# Antibody Fv design against a DUF5615 domain-containing protein

The target was a DUF5615 domain-containing protein from a Verrucomicrobiota bacterium.

Target sequence: MVESAKFFGALNAEEAAQISKRHNVTWVIAYDADRLARNSAPILEHPVSPNAFCYLLDRRPSEVPPFLRLMAQTGRFKLFRALNP

Starting Fv, with each chain numbered sequentially: VH: QVQLVQSGAEVKKPGSSVKVSCKASGYTFTTAYINWVRQAPGQGLEWMGRIDPYDGKTDYNGKFKGRVTITADKSTSTAYMELSSLRSEDTAVYYCARSPIFNPKLNYWGQGTLVTVSS VL: DIVMTQTPLSLPVTPGEPASISCRSSKSLENKYGFDYLYWYLQKPGQSPQLLIYQVDQLQSGVPDRFSGSGSGTDFTLKISRVEAEDVGVYYCAQALELPYTFGGGTKVEIK

Computed backbone of the complex, before any changes:
């Protein structure tokens, strides 16, 4: 869906947080950023930047914005809780 | 194994300029900000500015009002901070520090570069 | 610019005892999504600063759990449950809600 593609393709914390709040996101799973980027690019009608959120979630999970907390990491999977104070 | 290695100490005269380098390794240079923070002797920390090495966009502390210029060279994974019109109060240790784009924590720091400004 | 005020300026401690450092900001550090952008750094003697705590209460990797952070809005606290000799140095709070990022004046923790 377009909003999921925008979320994973986000280039800053504000953009990602806005989408999370708008859709009442509660959990995020990340495990294959290359596949997510590939699937998202046609929907967004442009390539996904190597600095996009999906790569952060998959490859640098300790550096996520404050609205996400890394809850578990097993194998390739990263599970985040989305916080909505 | 993220590492930021800075250039060596410098002694400068008032009115001159200094350019400090910060070579990054252990991560993809274009995925995080490089910040510059200084510390005068016996004093606290003062944020000077940052660069996004991906596109070269900079943000500066207005206190320095055009005296600071931050650049990055992607080919060498090196950031630079240039401070012009030096004054004695610019005597400080200058640090580079990495921060994630999505969370502004300064999680890796260089070793610092002492710049002494004296007549 | 957001002004960050730390107390005390100097904190002599006995090893094994608790320590507490206060940080206050001149405006709320809460962003529009409800998250406070308050950070704690430690500068040990002769070293560069190191991140201890981000987003008020999140321990950086490798930081012992005797460190904790709390607070919201404009009033924040760093606590060390049992001070060890390696904890000496200057502690700085910092805000990263808005540019320019600003630091508190520091709290020097030393063994007496």
């Amino acid at each position: 869906m377009v909003e999921s593609a925008k979320f994973f393709g986000a280039l800053n914390a504000e953009e990602a947080a806005q989408i999370s709040k708008r859709h009442n996101v509660t959990w995020v799973i990340a495990y294959d950023a290359d596949r997510l980027a590939r699937n998202s690019a046609p929907i967004l009608e442009h390539p996904v930047s190597p600095n996009a959120f999906c790569y952060l979630l998959d490859r640098r999970p300790s550096e996520v914005p404050p609205f996400l907390r890394l809850m578990a990491q097993t194998g390739r999977f990263k599970l985040f809780r989305a916080l909505n104070p | 194994q993220v590492q930021l290695v800075q250039s060596g100490a410098e002694v400068k005269k008032p009115g001159s300029s200094v350019k400090v380098s910060c070579k990054a390794s252990g991560y993809t240079f274009t995925t995080a900000y490089i910040n510059w923070v200084r510390q005068a002797p016996g004093q606290g920390l003062e944020w000077m500015g940052r660069i996004d090495p991906y596109d070269g966009k900079t943000d500066y502390n207005g206190k320095f009002k055009g005296r600071v210029t931050i650049t990055a060279d992607k080919s060498t994974s090196t950031a630079y901070m240039e401070l012009s019109s030096l004054r004695s109060e610019d005597t400080a240790v200058y640090y580079c520090a990495r921060s994630p784009i999505f969370n502004p924590k300064l999680n890796y720091w260089g070793q610092g570069t002492l710049v002494t400004v004296s007549s | 610019d957001i002004v960050m005020t730390q107390t005390p300026l100097s904190l002599p401690v006995t090893p094994g005892e608790p320590a507490s450092i206060s940080c206050r900001s001149s405006k709320s550090l809460e962003n529009k999504y409800g998250f406070d952008y308050l950070y704690w750094y430690l500068q040990k003697p002769g070293q560069s600063p190191q991140l201890l705590i981000y987003q008020v209460d999140q321990l950086q990797s490798g930081v012992p759990d005797r460190f904790s952070g709390s607070g919201s809005g404009t009033d924040f606290t760093l606590k060390i449950s049992r001070v060890e000799a390696e904890d000496v140095g200057v502690y700085y709070c910092a805000q990263a809600l808005e540019l320019p990022y600003t630091f508190g004046g520091g709290t020097k923790v030393e063994i007496k």

All structures and outcomes here were predicted by computation, and none was measured in an experiment.

1. Heavy N103→V replaced a CDR-H3 asparagine that hydrogen-bonded to the backbone of target V64. The mutant badly underperformed the starting design in silico and could not be placed reliably on the target. Valine has no polar side-chain group, so losing that bond probably removed an anchor for the loop.

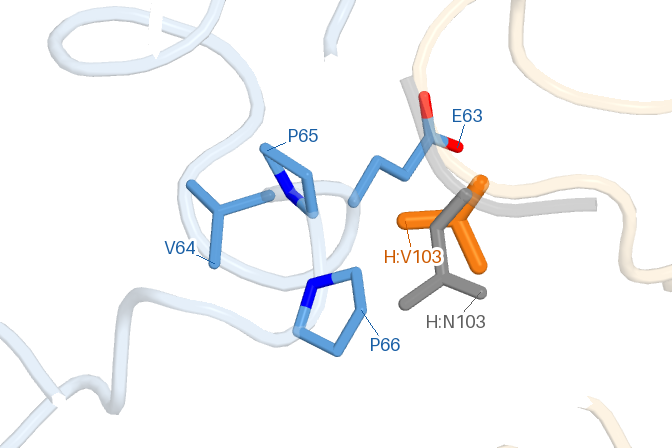
Heavy N103→V beside target E63, V64, P65 and P66, with the old side chain in gray, the new one in orange and target residues in blue. Each close-up shows one of several predicted models, with close polar atoms joined by dashes; only those that persist from model to model count as bonds in the text.

2. Heavy T31→D put an acid in CDR-H1, where threonine had rested against target R60. It underperformed by a wide margin in silico, with no dependable binding mode. Aspartate might have been expected to pair with the arginine, and the contacts did not explain the loss.

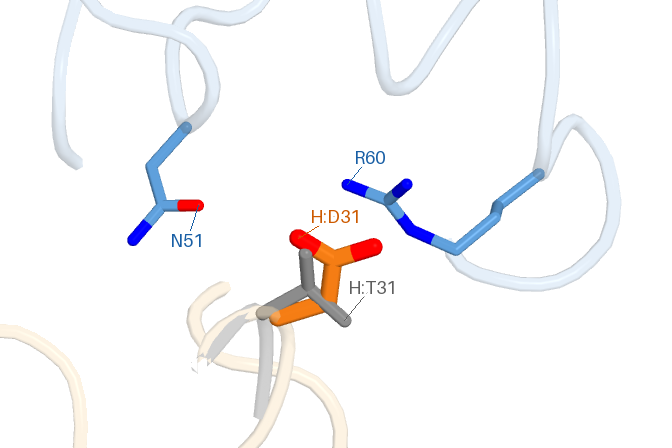
Heavy T31→D, laid onto the earlier design's pose, near target N51 and R60.

3. Light Y54→H and light Q58→I came together. The framework tyrosine had only grazed target S62, while the CDR-L2 glutamine lay against target R69. In silico the pair greatly underperformed, leaving the complex uncertain. Isoleucine may have been a poor neighbor for a charged arginine, but neither mutation could be blamed individually.

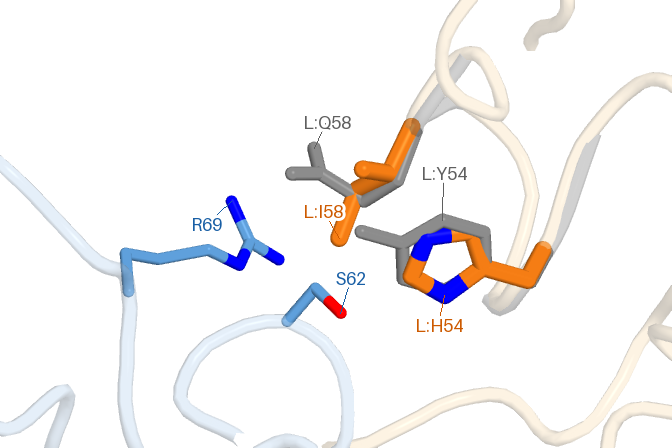
Light Q58→I and Y54→H, laid onto the earlier design's pose, with target S62 and R69.

4. Heavy F102→Y was paired with light K32→E. The CDR-H3 phenylalanine had nestled among target A10, L11, N12, A13, F53, L56 and P65, and the CDR-L1 lysine had formed a salt bridge with target E14. This mutant underperformed severely in silico and had no convincing pose. Either a hydroxyl in a largely nonpolar pocket or an acid facing another acid could have been responsible.

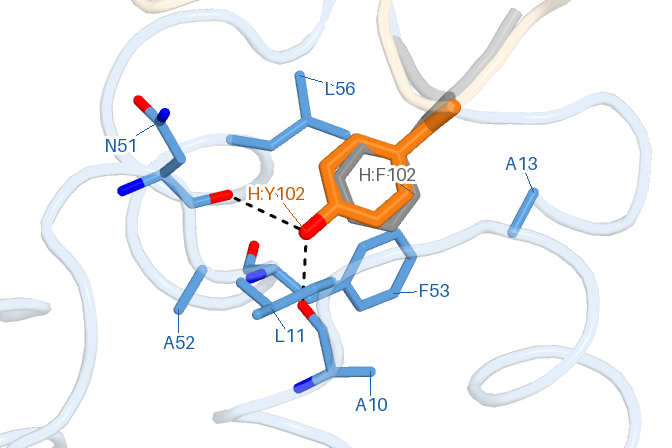
Heavy F102→Y among target A10, L11, A13, F53 and L56.

5. Heavy I101→L changed a CDR-H3 residue that had only brushed target L11. The mutant outperformed the starting design in silico and became the best design so far. Leucine packed against target N51. Its branch lies farther from the backbone than isoleucine's, which may have let it reach that surface while keeping the position hydrophobic.

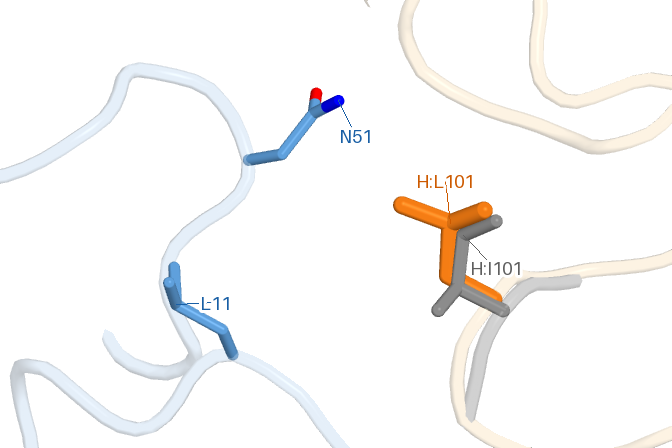
Heavy I101→L with target L11 and N51.

6. Heavy T31→D was tried on the design carrying heavy L101, where the threonine still touched target R60. It greatly underperformed the best design so far in silico. No reliable pose emerged, so the leucine had evidently not made aspartate acceptable here.

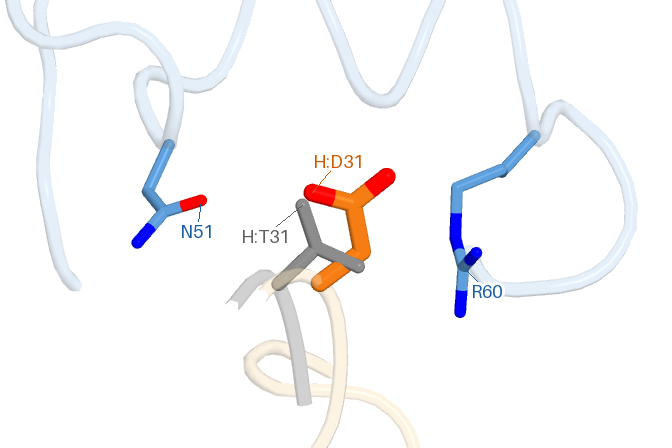
Heavy T31→D near target N51 and R60.

7. Heavy F102→Y, now alone, altered the ring seated among target L11, N12, A13, F53, L56 and P65. A large underperformance followed in silico, and the binding mode became uncertain. The added hydroxyl was thus enough to cause a loss without light K32→E. The pocket probably lacked either room for it or a partner to repay the cost of shedding its water.

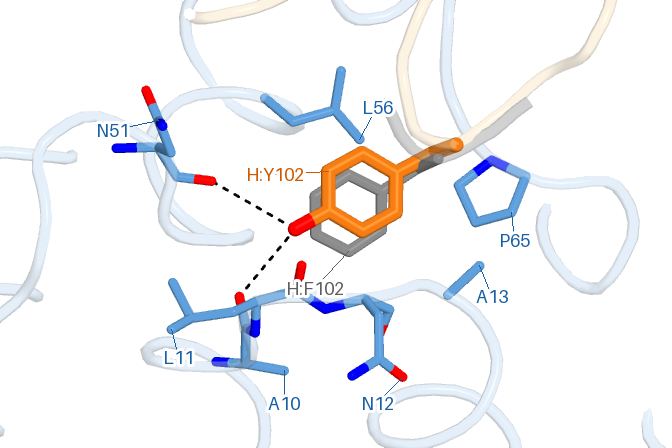
Heavy F102→Y surrounded by target A10, L11, N12, A13, L56 and P65.

8. Heavy Y54→T removed a CDR-H2 ring that had lain against target P50. The mutant roughly matched the best design so far in silico and was not kept. Threonine hydrogen-bonded to target N51 instead, and that polar contact may have offset the lost packing.

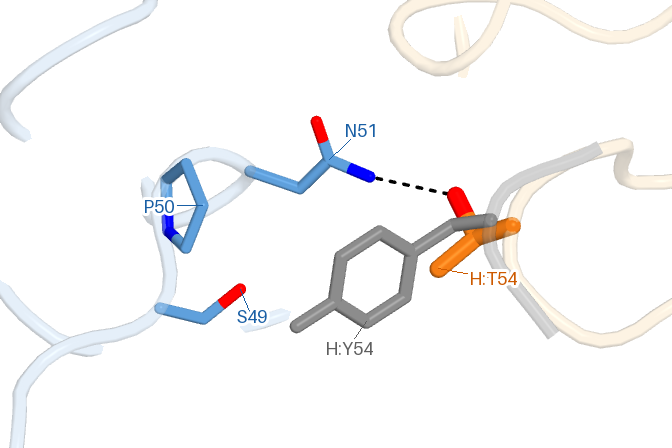
Heavy Y54→T beside target S49, P50 and N51.

9. Heavy T31→V and light F35→L were combined. The threonine had contacted target R60, and the CDR-L1 phenylalanine had covered target P66, F67, L83 and P85. Together they underperformed sharply in silico, without a trustworthy pose. Leucine may have covered that hydrophobic patch less well than a flat ring, although the loss of threonine's hydroxyl could also have mattered.

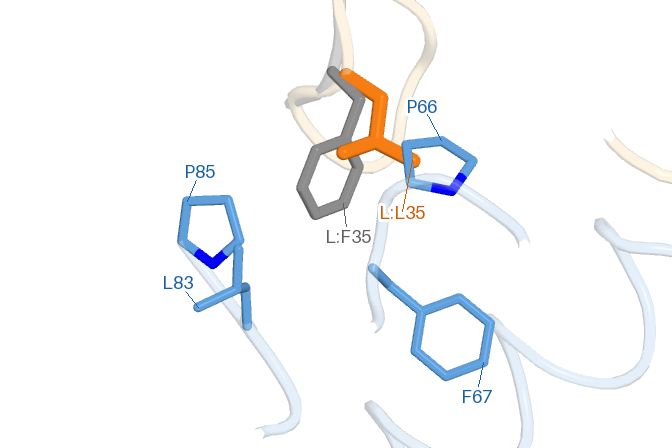
Light F35→L, laid onto the earlier design's pose, against target P66, F67, L83 and P85.

10. Heavy T31→Y and heavy P100→Y introduced large rings where compact residues had met target R60 and E63, respectively. In silico the mutant underperformed drastically, and its placement was unresolved. Crowding, or losing proline's restraint on CDR-H3, was a plausible cause, but the two effects could not be separated.

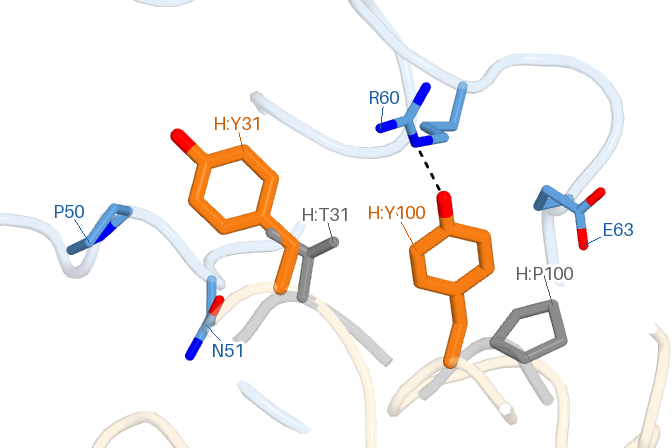
Heavy T31→Y and P100→Y with target P50, N51, R60 and E63.

11. Light Y54→W enlarged the framework residue that skimmed target S62. It underperformed markedly in silico and gave no credible complex. So light a contact did not explain so large a loss. Since histidine here had also been part of a much poorer mutant, the tyrosine may have helped support the neighboring loops.

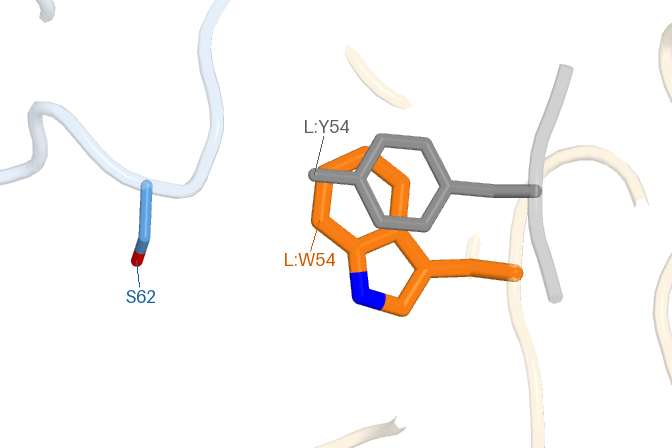
Light Y54→W near target S62.

12. Heavy R98→E reversed a charge at the base of CDR-H3. The arginine had formed a salt bridge with target E63 while lying close to the like-charged target R60. The reversal underperformed by a large margin in silico, with no well-defined pose. Any attraction to R60 was apparently outweighed by losing the bridge and placing an acid near E63.

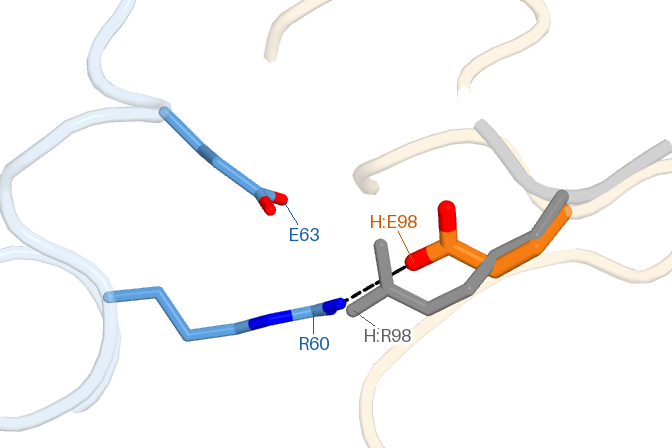
Heavy R98→E with target R60 and E63.

13. Light Y33→F took the hydroxyl off a CDR-L1 ring that had hydrogen-bonded to target E14 and lain along target E14, A17, Q18 and K21. This mutant outperformed the best design so far in silico and was carried forward alongside heavy L101. Phenylalanine lost the hydrogen bond but kept the packing, and light K32 now packed against target E14 as well. The ring's fit along the helix seemed to matter more than its hydroxyl.

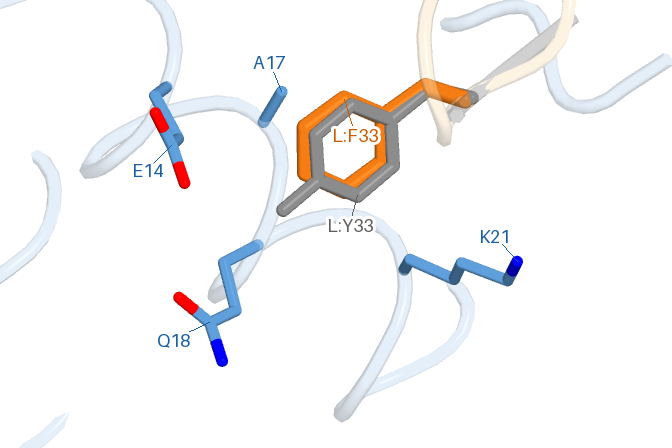
Light Y33→F along target E14, A17, Q18 and K21.

14. Heavy T31→D was applied to the design that also carried light F33, again replacing the threonine next to target R60. It underperformed heavily in silico and lacked a reliable pose. The same result on three backgrounds suggested a local intolerance of aspartate, though its cause remained unclear.

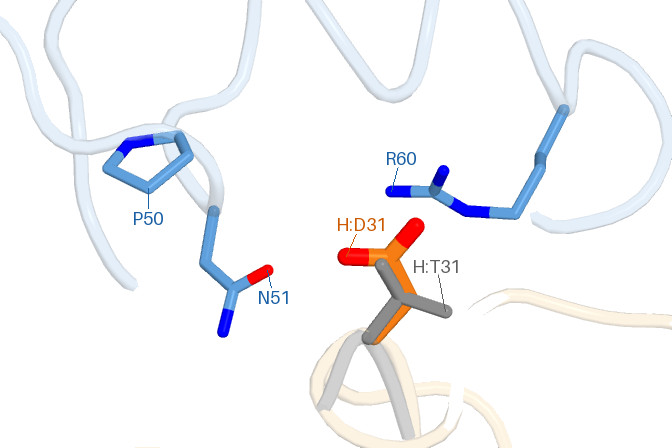
Heavy T31→D, laid onto the earlier design's pose, with target P50, N51 and R60.

15. Light F35→L and light Y37→D removed two CDR-L1 rings. Both had touched target P66, and the phenylalanine had also reached target F67, L83 and P85. The double mutant greatly underperformed in silico and could not be positioned with confidence. Less hydrophobic cover and a charge beside the proline probably suited this patch poorly, though each mutation's share was unknown.

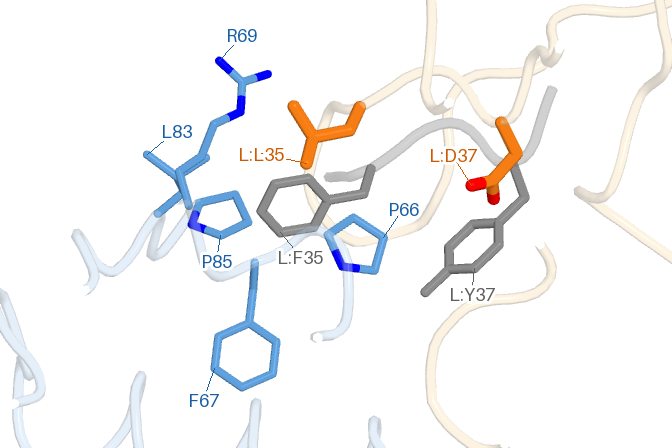
Light F35→L and Y37→D with target P66, F67, R69, L83 and P85.

16. Light Y37→N changed only the tyrosine resting on target P66. In silico it underperformed the best design so far by a wide margin. Asparagine kept no consistent contact with the target. Aromatic rings pack favorably against proline, and a short polar side chain, like the aspartate before it, probably could not supply that surface.

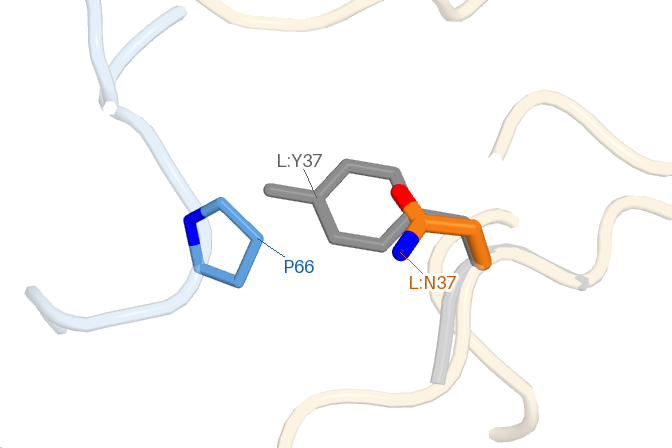
Light Y37→N near target P66.

17. Heavy D52→N and light Q55→S were made together. The CDR-H2 aspartate had scarcely touched target N51, and the CDR-L2 glutamine had packed against target P66. The mutant outperformed the best design so far in silico, and both mutations were kept. Asparagine still only grazed target N51 and serine still met target P66, so the contacts did not explain the gain. Removing a charge or easing crowding may have helped, but neither mutation was tested alone.

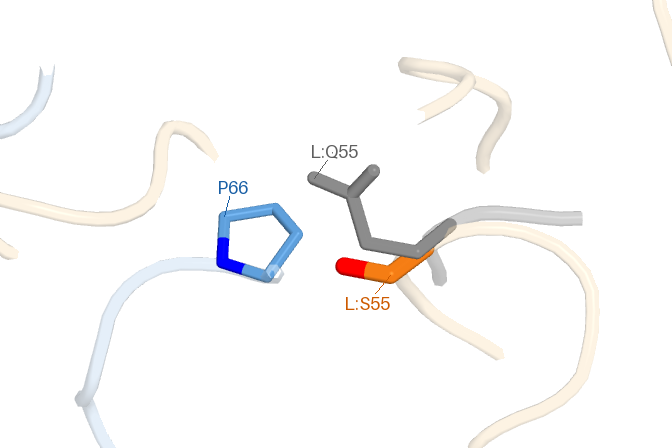
Light Q55→S beside target P66.

18. Heavy P100→S replaced the CDR-H3 proline lying against target E63. It underperformed in silico, though less severely than many earlier mutants, and was not adopted. Serine kept the contact with E63, and heavy F102 gained one with target A52. With packing preserved, the loss may have come from a more flexible loop, which would also fit the earlier mutant containing tyrosine here.

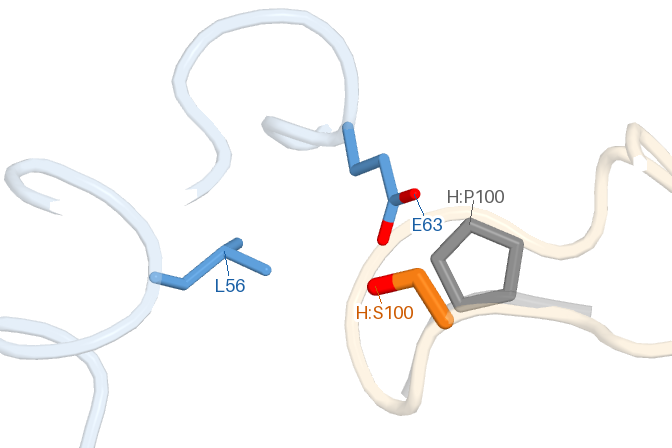
Heavy P100→S with target L56 and E63.

The best design overall was mutant 17, which carried heavy D52→N and I101→L with light Y33→F and Q55→S. It far outperformed the starting design in silico, and its interface was predicted with confidence.

Final sequence: VH: QVQLVQSGAEVKKPGSSVKVSCKASGYTFTTAYINWVRQAPGQGLEWMGRINPYDGKTDYNGKFKGRVTITADKSTSTAYMELSSLRSEDTAVYYCARSPLFNPKLNYWGQGTLVTVSS VL: DIVMTQTPLSLPVTPGEPASISCRSSKSLENKFGFDYLYWYLQKPGQSPQLLIYSVDQLQSGVPDRFSGSGSGTDFTLKISRVEAEDVGVYYCAQALELPYTFGGGTKVEIK

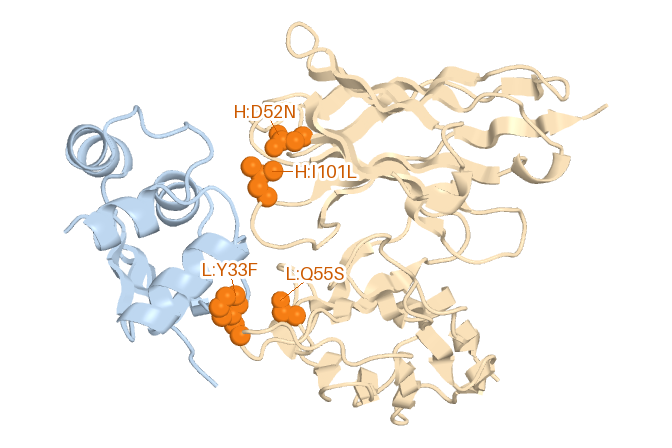
The final complex, with the target in pale blue, the binder in pale orange and side chains that differ from the start as orange spheres.

The predictions favored an interface built on hydrophobic packing. Heavy 102 called for phenylalanine, without a hydroxyl, in the pocket around target L11, F53, L56 and P65, with leucine at heavy 101 against target N51. Light F35 and Y37 covered the patch around target P66, although only Y37 was tested alone. Along the target helix from E14 to K21, phenylalanine was preferred to tyrosine at light 33.

Polar contacts surrounded this packing. The predictions favored a positive charge at heavy 98 for target E63, asparagine at heavy 103 for the backbone of target V64, and proline at heavy 100, probably to shape the loop. The final model also had hydrogen bonds from heavy T30, K105 and N107 to target N51, S62 and E63, respectively. Light K32 paired with target E14, and light D57 and Q58 engaged target R69. None of those supporting residues was varied alone.

Heavy N52 and light S55 were favored as a pair, and heavy 54 accepted either tyrosine or threonine. The predictions argued against acids at heavy 31 or 98, short polar residues at light 37, and tryptophan at light 54. They also favored leaving heavy T31 and light Y54 in place, since every mutant that altered either fared far worse despite their modest contacts.